# Designing a minibinder against an acidic helical face of an IF-2 N-terminal domain protein

The target, a bacterial translation initiation factor IF-2 N-terminal domain-containing protein, presents a mostly helical site where aromatic and aliphatic side chains lie among many carboxylates. A binder must cover the nonpolar patches without stranding the neighbouring charges, which give up favourable interactions with water when buried.

Target sequence: MTQPTTVETIAKKYSMSTDEFISLGSKLALKEKKKNFQIEKIEILARYSAETANELQQKIKEGTVPEHPAWEDFIEIQNIEAEIKEIESDIKTL

Starting binder sequence: SEKEREIEELRRKLVKLAKKEFEKYISGESKDSLEFYKFIQELFKQYRKKLKSLFPDPDIRRSYVKEFLRELRKMIIEVMRERAQ

Predicted complex (target, then binder):
């Protein structure tokens, strides 16, 4: 008979099954990564007083912000949003 | 590492392509900045696809994207400076 793992022992301490503890811990870890990417996106948007990527795109099209560097920053936001979407997909599998 | 060399080589290739397209735009061959912007978006799709195949960690991928954008911005400034001589 094998000894319980450290994770199994700790989960029991907090009244969780091993599966429940791993699922919760995994979700929280991914939510922290998502939060960090969201903060980076917000910081870029703030440079242009925009609340959304769409708003920034409209400002570029209307000529109310300089195209360089605004379109480069918009591309950066699109990349961040792609990473967020991937993290959200992973969270759903937990 | 070999993965680092592979993505660095792709970045250099894509920045070179971006430079050629930007030179067309600034020279008047393409009068539409949206056309240049769409070309760069397609290059980033290629770059992201390669990053995902090489680096599962999104924090690592984000670091390489930041580096690419920094080099792209530097290239744009350099081309504009050369034209303004």
């Amino acid at each position: 008979m094998t000894q319980p793992t450290t994770v199994e022992t700790i989960a029991k301490k907090y009244s969780m099954s091993t599966d429940e503890f791993i699922s919760l811990g995994s979700k929280l870890a991914l939510k922290e990564k998502k939060k960090n990417f969201q903060i980076e996106k917000i910081e870029i948007l703030a440079r242009y007083s925009a609340e959304t990527a769409n708003e920034l795109q409209q400002k570029i099209k209307e000529g109310t912000v300089p195209e360089h560097p605004a379109w480069e920053d918009f591309i950066e936001i699109q990349n961040i949003e792609a990473e967020i979407k991937e993290i959200e997909s992973d969270i759903k599998t937990l | 590492s070999e993965k680092e060399r592979e993505i660095e080589e792709l970045r250099r290739k894509l920045v070179k392509l971006a430079k050629k397209e930007f030179e067309k735009y600034i020279s008047g061959e393409s009068k539409d900045s949206l056309e240049f912007y769409k070309f760069i978006q397609e290059l980033f799709k290629q770059y992201r696809k390669k990053l995902k195949s090489l680096f599962p960690d999104p924090d690592i991928r984000r670091s390489y994207v930041k580096e690419f954008l920094r080099e792209l911005r530097k290239m744009i400034i350099e081309v504009m400076r050369e034209r303004a001589q």

This 85-residue minibinder meets the target mainly through its second and third helices. Each variant carries a single binder mutation and is compared with the working design, the best obtained up to that point. All structures and changes in binding are computed, and none has been checked by experiment.

## p.Lys66Thr

The predicted effect of p.Lys66Thr is strongly negative. Binder Lys66, in helix 3, forms a salt bridge with target Glu40, whereas the short, neutral threonine only grazes target Glu76. Binder Phe36 and Tyr37 also lose some of their hydrophobic packing. The lost charge is a plausible cause, and the starting sequence remains the working design.

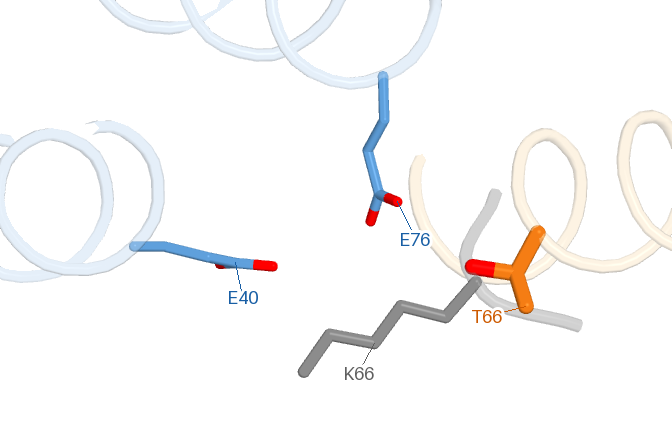
The p.Lys66Thr site with target Glu40 and Glu76, showing the old side chain in gray, the new one in orange and target residues in blue. Here and below, any dashes link polar atoms that lie close in one sampled model; the discussion ignores those that don't recur across predictions.

## p.Ile76Gln

The mutation p.Ile76Gln is predicted to be harmful and is set aside. In helix 3, the binder's isoleucine rests against target His68 and Trp71. Glutamine replaces this packing with hydrogen bonds to target His68 and Glu72. Polar groups already bond well with water, so the new bonds may not repay the loss of nonpolar contact.

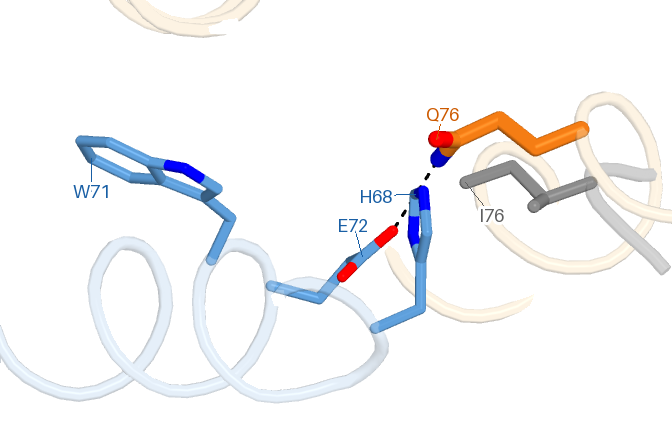
Close-up of p.Ile76Gln with target His68, Trp71 and Glu72.

## p.Lys66Glu

Reversing the charge with p.Lys66Glu has a large negative predicted effect. The salt bridge to target Glu40 disappears, and the new carboxylate lies close to target Glu76. Repulsion on this acidic surface probably contributes, although neutral threonine also fares badly without it. The binder keeps Lys66.

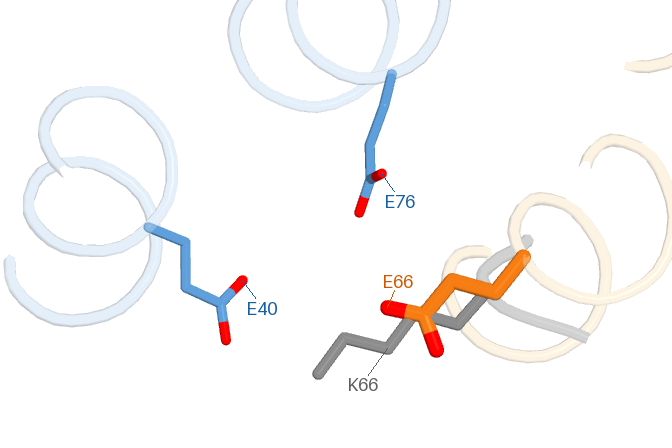
Close-up of p.Lys66Glu with target Glu40 and Glu76.

## p.Arg61Lys

The variant p.Arg61Lys is predicted to be very harmful and is dropped. Binder Arg61, in helix 3, forms salt bridges with target Glu83 and Glu86, and lysine keeps both, so the contacts do not explain the result. Arginine's broad guanidinium group may engage the carboxylates in a way that a compact amine cannot.

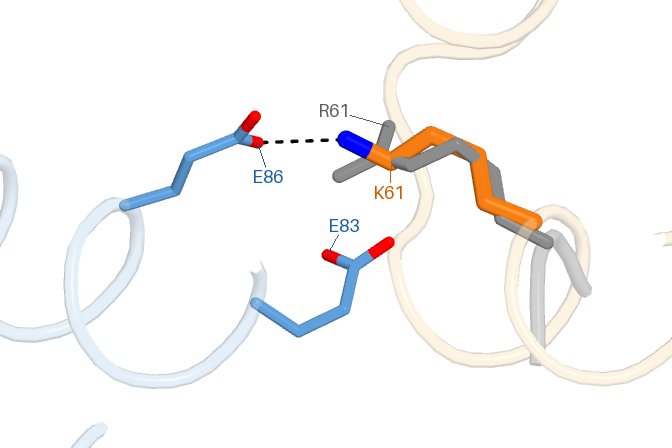
Close-up of p.Arg61Lys with target Glu83 and Glu86.

## p.Pro58Arg

For p.Pro58Arg, the predicted effect is strongly negative. The binder's proline, at the start of helix 3, lies against target Phe37. Arginine leaves that ring to form salt bridges with target Glu83 and Asp90 and to pack against Glu86, while binder Phe36 and Tyr37 lose packing contacts. The added ion pairs apparently cannot replace proline's nonpolar fit or its backbone rigidity, and Pro58 stays.

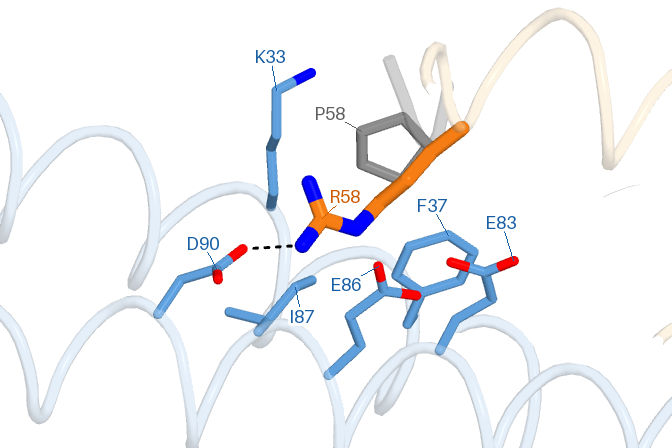
Close-up of p.Pro58Arg with target Phe37, Glu83, Glu86 and Asp90 among the residues drawn.

## p.Arg61Leu

Substitution with leucine, p.Arg61Leu, is predicted to be severely harmful. The salt bridges to target Glu83 and Glu86 vanish, leaving only marginal contact with target Asn79 and Glu83. Taken with the lysine variant, this suggests that the position needs something particular to arginine, which the working design retains.

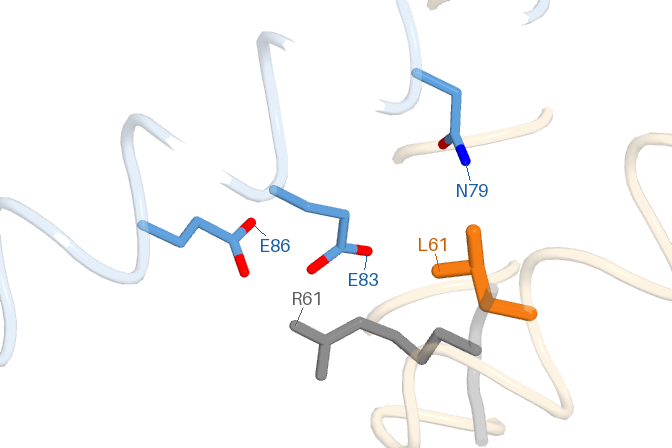
Close-up of p.Arg61Leu with target Asn79, Glu83 and Glu86.

## p.Lys66Arg

The predicted effect of p.Lys66Arg is negative, though less so than that of threonine or glutamate. Arginine preserves the bridge to target Glu40 and adds one to Glu76, but binder Phe36, Ile40 and Ile76 all lose contact with target Trp71. Positive charge appears useful here, while the bulkier cation may disturb how the helices sit. Lys66 is kept.

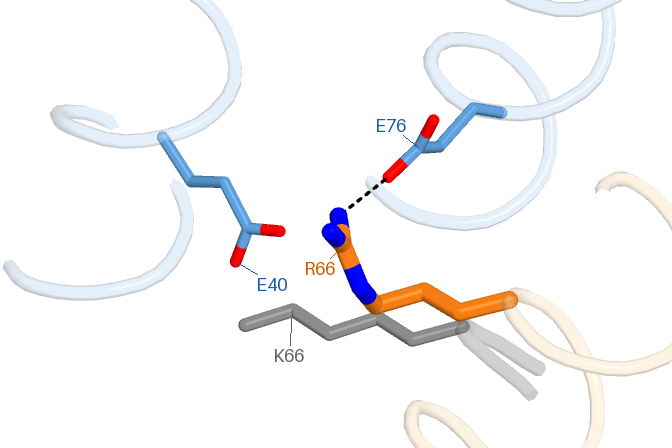
Close-up of p.Lys66Arg with target Glu40 and Glu76.

## p.Arg62Ser

The mutation p.Arg62Ser is predicted to be harmless but offers no advantage, and it is not adopted. Binder Arg62, in helix 3, packs against target Phe37, Glu76 and Ile80 and pairs with Glu40 and Glu76. Serine retains only the Phe37 contact. The contacts leave this tolerance unexplained, showing that a well-connected residue need not be an essential one.

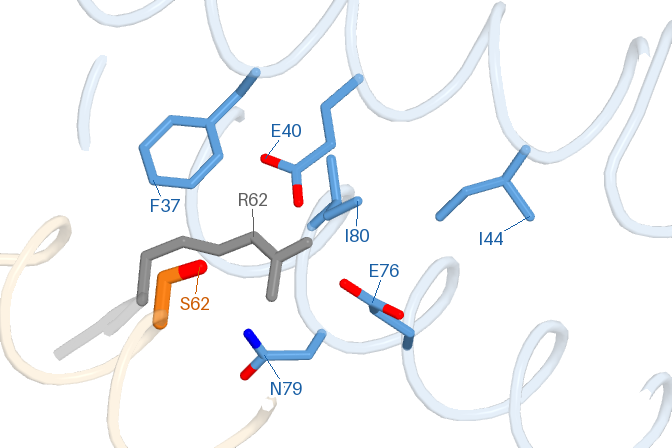
Close-up of p.Arg62Ser with target residues including Phe37, Glu40, Glu76 and Ile80.

## p.Ile77Asp

The predicted effect of p.Ile77Asp is positive, and this variant becomes the working design. The binder's isoleucine, late in helix 3, scarcely reaches target His68, whereas aspartate forms a hydrogen bond with it. A carboxylate is a good partner for histidine, and here it displaces little packing.

Helix 2 also adjusts. Binder Leu34 gains contact with target Trp71 as binder Phe36 loses it, and binder Tyr37 leaves target Phe74 and Ile75 to pack against and hydrogen-bond with Glu72. The benefit may reflect both the new histidine bond and this rearrangement.

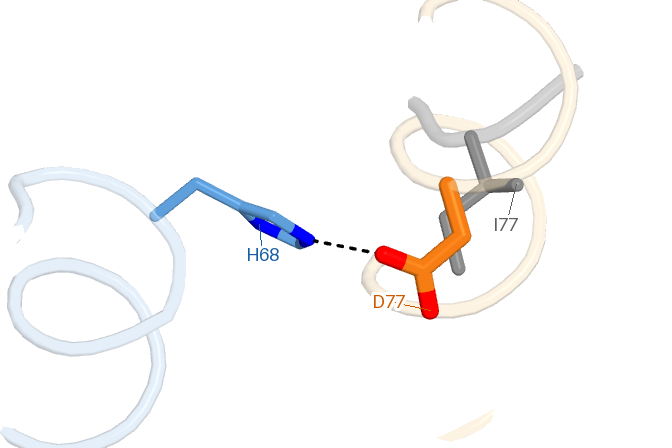
Close-up of p.Ile77Asp with target His68.

## p.Tyr37Gln

On the Asp77 background, p.Tyr37Gln is predicted to be harmful and is discarded. Binder Tyr37, in helix 2, packs against target Trp71 and Glu72 and hydrogen-bonds with the latter. Glutamine keeps only the Trp71 contact, and binder Leu34 loses its own contact with that ring. The shorter, neutral side chain may be less able to combine packing with a useful polar interaction.

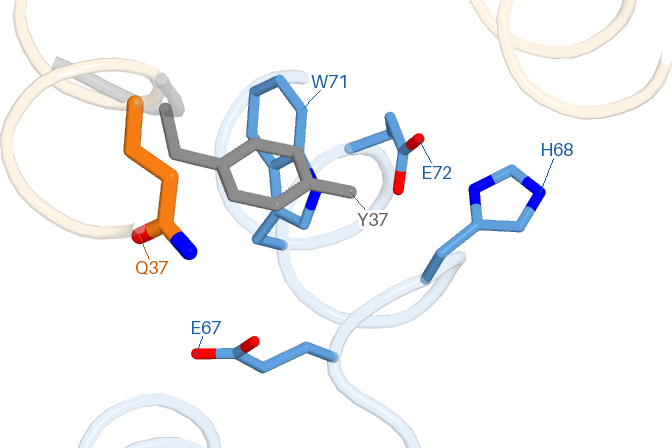
Close-up of p.Tyr37Gln with target Glu67, His68, Trp71 and Glu72.

## p.Lys52Met

For p.Lys52Met, the predicted effect is neutral, so the working design is unchanged. Binder Lys52, in helix 2, forms a salt bridge with target Glu86, and methionine simply packs against that residue. Binder Arg61 loses its Glu86 bridge as well, suggesting that ion pairing with this particular glutamate contributes little overall.

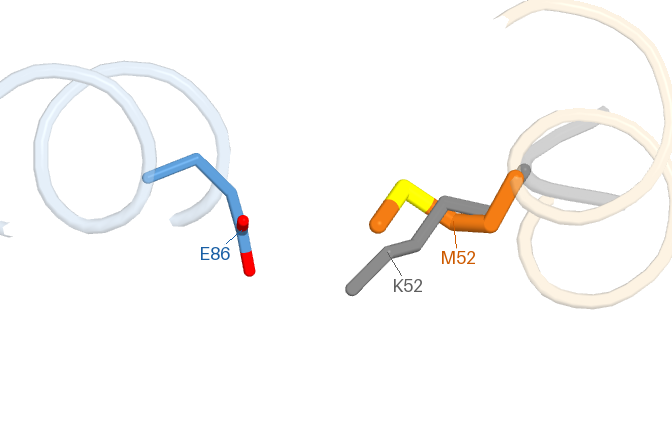
Close-up of p.Lys52Met with target Glu86.

## p.Leu34Met

The variant p.Leu34Met is predicted to be harmless, without any gain. Both side chains pack against target Trp71 from helix 2, and the other contacts are unchanged. One medium-sized nonpolar residue seems to serve as well as another, and the binder keeps Leu34.

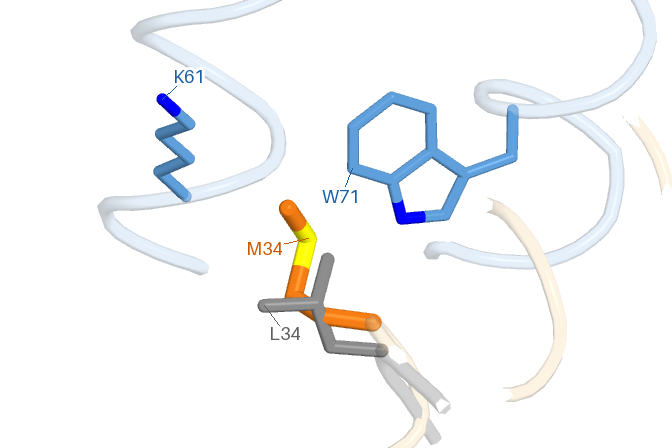
Close-up of p.Leu34Met with target Lys61 and Trp71.

## p.Tyr37Lys

Introducing p.Tyr37Lys has a neutral predicted effect, and tyrosine stays. Lysine gives up the contacts with target Glu72 but still packs against Trp71 and forms a salt bridge with target Glu67, which loses its hydrogen bond to binder Ser33. An aromatic ring therefore seems dispensable if a long side chain can both lie against the tryptophan and pair strongly with a carboxylate.

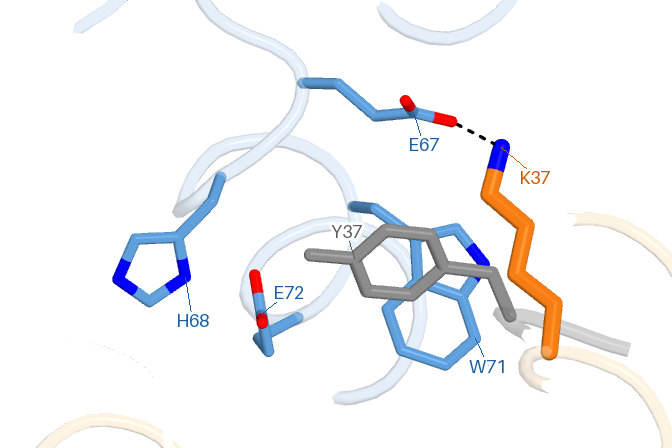
Close-up of p.Tyr37Lys with target Glu67, His68, Trp71 and Glu72.

## p.Arg73Lys

The mutation p.Arg73Lys is predicted to be helpful and joins Asp77 in the working design. Binder Arg73, in helix 3, packs against target Glu72 and pairs with target Asp73 and Glu76, close to the like charge of target Arg47. Lysine loses the Glu76 bridge, keeps the rest and adds packing against target His68 and Pro69. As it is still near Arg47, a closer fit of the slimmer side chain to this loop is a likelier explanation than relief of repulsion.

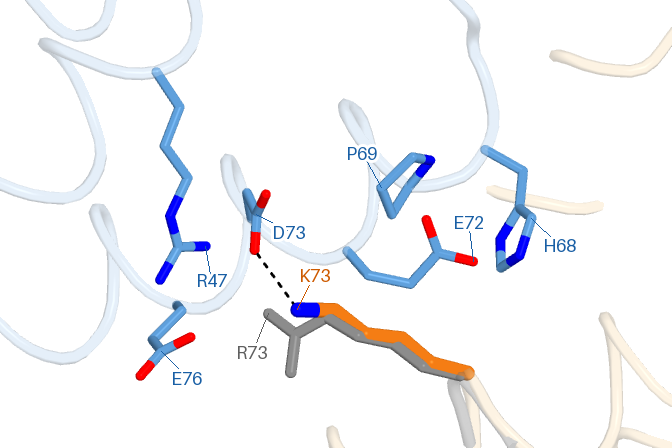
Close-up of p.Arg73Lys with target Arg47, His68, Pro69, Glu72, Asp73 and Glu76.

## p.Ile76Arg

With Lys73 and Asp77 in place, p.Ile76Arg has a strongly negative predicted effect and is rejected. The binder's isoleucine now packs against target His68. Arginine keeps that contact, adds a hydrogen bond to it and pairs with target Glu72, but binder Tyr37 and Leu72 lose their hold on this glutamate. As with glutamine, polar bonds seem a poor exchange for a compact nonpolar side chain.

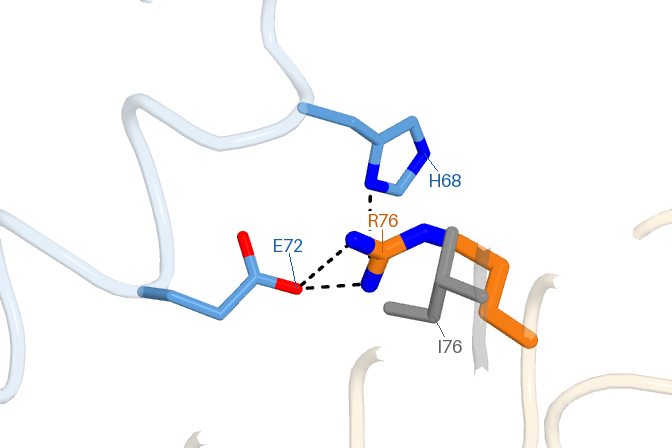
Close-up of p.Ile76Arg with target His68 and Glu72.

## p.Tyr37Gln revisited

In the design containing Lys73, p.Tyr37Gln is again predicted to be harmful. Glutamine packs against target Trp71 and this time hydrogen-bonds with Glu67, but the Glu72 contacts are lost, along with the packing of binder Met80 against target His68. A neutral bond to Glu67 apparently compensates less well than the salt bridge made by lysine. Tyr37 is retained.

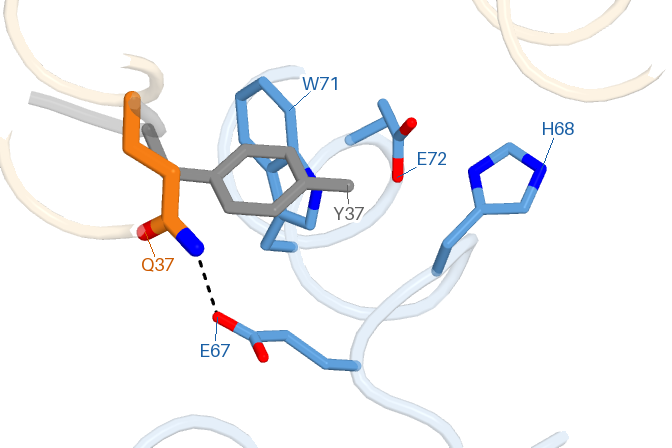
Close-up of the repeated p.Tyr37Gln mutation with target Glu67, His68, Trp71 and Glu72.

## p.Leu72Tyr

The predicted effect of p.Leu72Tyr is negative, so leucine remains. Either side chain packs against target Glu72 from helix 3. With tyrosine present, however, binder Tyr37 loses its contacts with that glutamate and binder Lys73 leaves target Pro69. The larger ring may crowd its neighbours out of position.

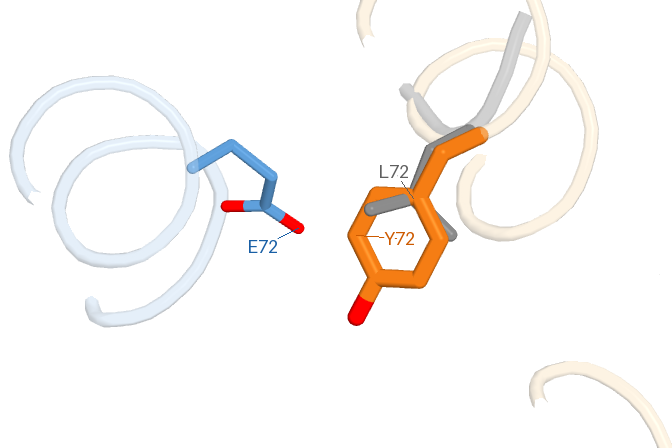
Close-up of p.Leu72Tyr with target Glu72.

## p.Leu34Tyr

The mutation p.Leu34Tyr is predicted to be harmless and is not carried forward. Tyrosine packs against target Trp71 just as leucine does, with no change elsewhere. Together with methionine, it suggests that this position has room for varied hydrophobic shapes but does not reward extra size.

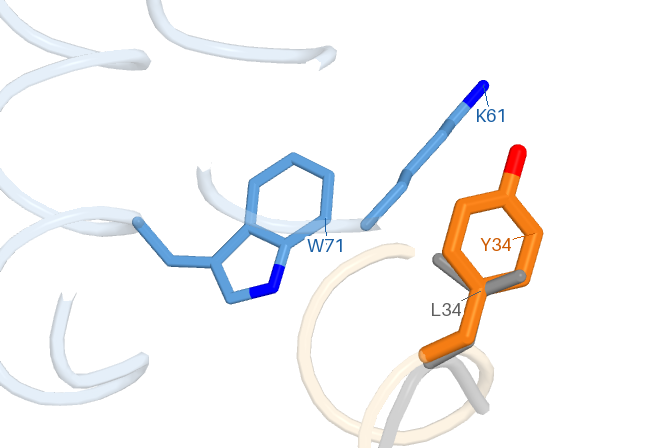
Close-up of p.Leu34Tyr with target Lys61 and Trp71.

## p.Phe44Leu

For p.Phe44Leu, the predicted effect is neutral, and phenylalanine is kept. Binder Phe44, in helix 2, packs against target Ile75 and Asn79, which the smaller leucine only brushes. Binder Ile40 gains contact with Ile75, perhaps making up the difference.

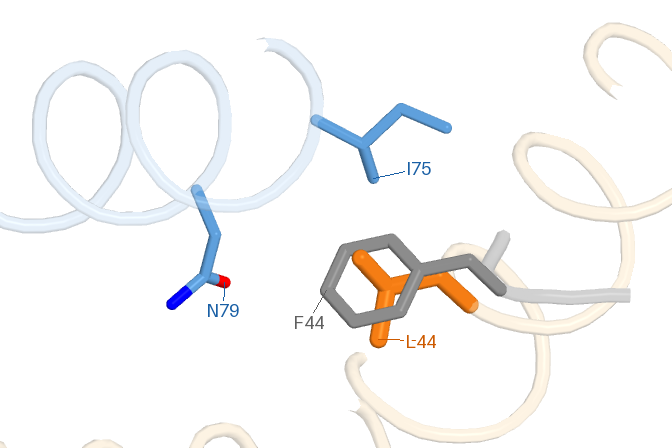
Close-up of p.Phe44Leu with target Ile75 and Asn79.

## The resulting design

The best design overall carries p.Ile77Asp and p.Arg73Lys. It is predicted to bind far better than the starting sequence, and its interface is modelled with confidence.

Final binder sequence: SEKEREIEELRRKLVKLAKKEFEKYISGESKDSLEFYKFIQELFKQYRKKLKSLFPDPDIRRSYVKEFLRELKKMIDEVMRERAQ

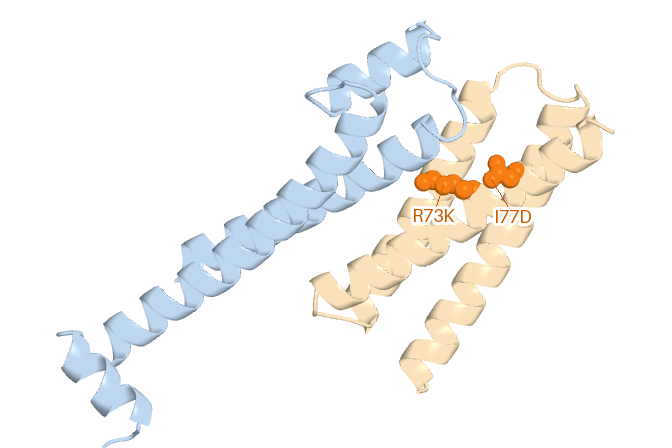
The whole final complex, with the target in pale blue, the binder in pale orange and the side chains that differ from the start as orange spheres.

## What the target asks of a binder

Around target His68, Pro69 and Glu72, the predictions favour a closely fitted stretch of binder helix 3: leucine at 72, lysine at 73, nonpolar isoleucine at 76 and aspartate at 77 to hydrogen-bond with the histidine. Beside target Trp71, binder position 34 accepts several hydrophobic side chains, while position 37 does best with tyrosine or lysine, which combine packing with a bond to a glutamate.

Further along the site, the predictions favour binder Pro58 against target Phe37 and binder Arg61 facing target Glu83 and Glu86. Lysine is preferred at binder position 66, although its bridge to target Glu40 is absent from the final model. Binder positions 44, 52 and 62 tolerate the substitutions examined.

The changes to avoid, on these predictions, are replacing Pro58 with arginine, altering Arg61 or Lys66, and placing glutamine at 37, a bulky ring at 72 or a polar side chain at 76. Despite the target's acidity, additional salt bridges do not reliably improve predicted binding, especially when they come at the expense of existing packing.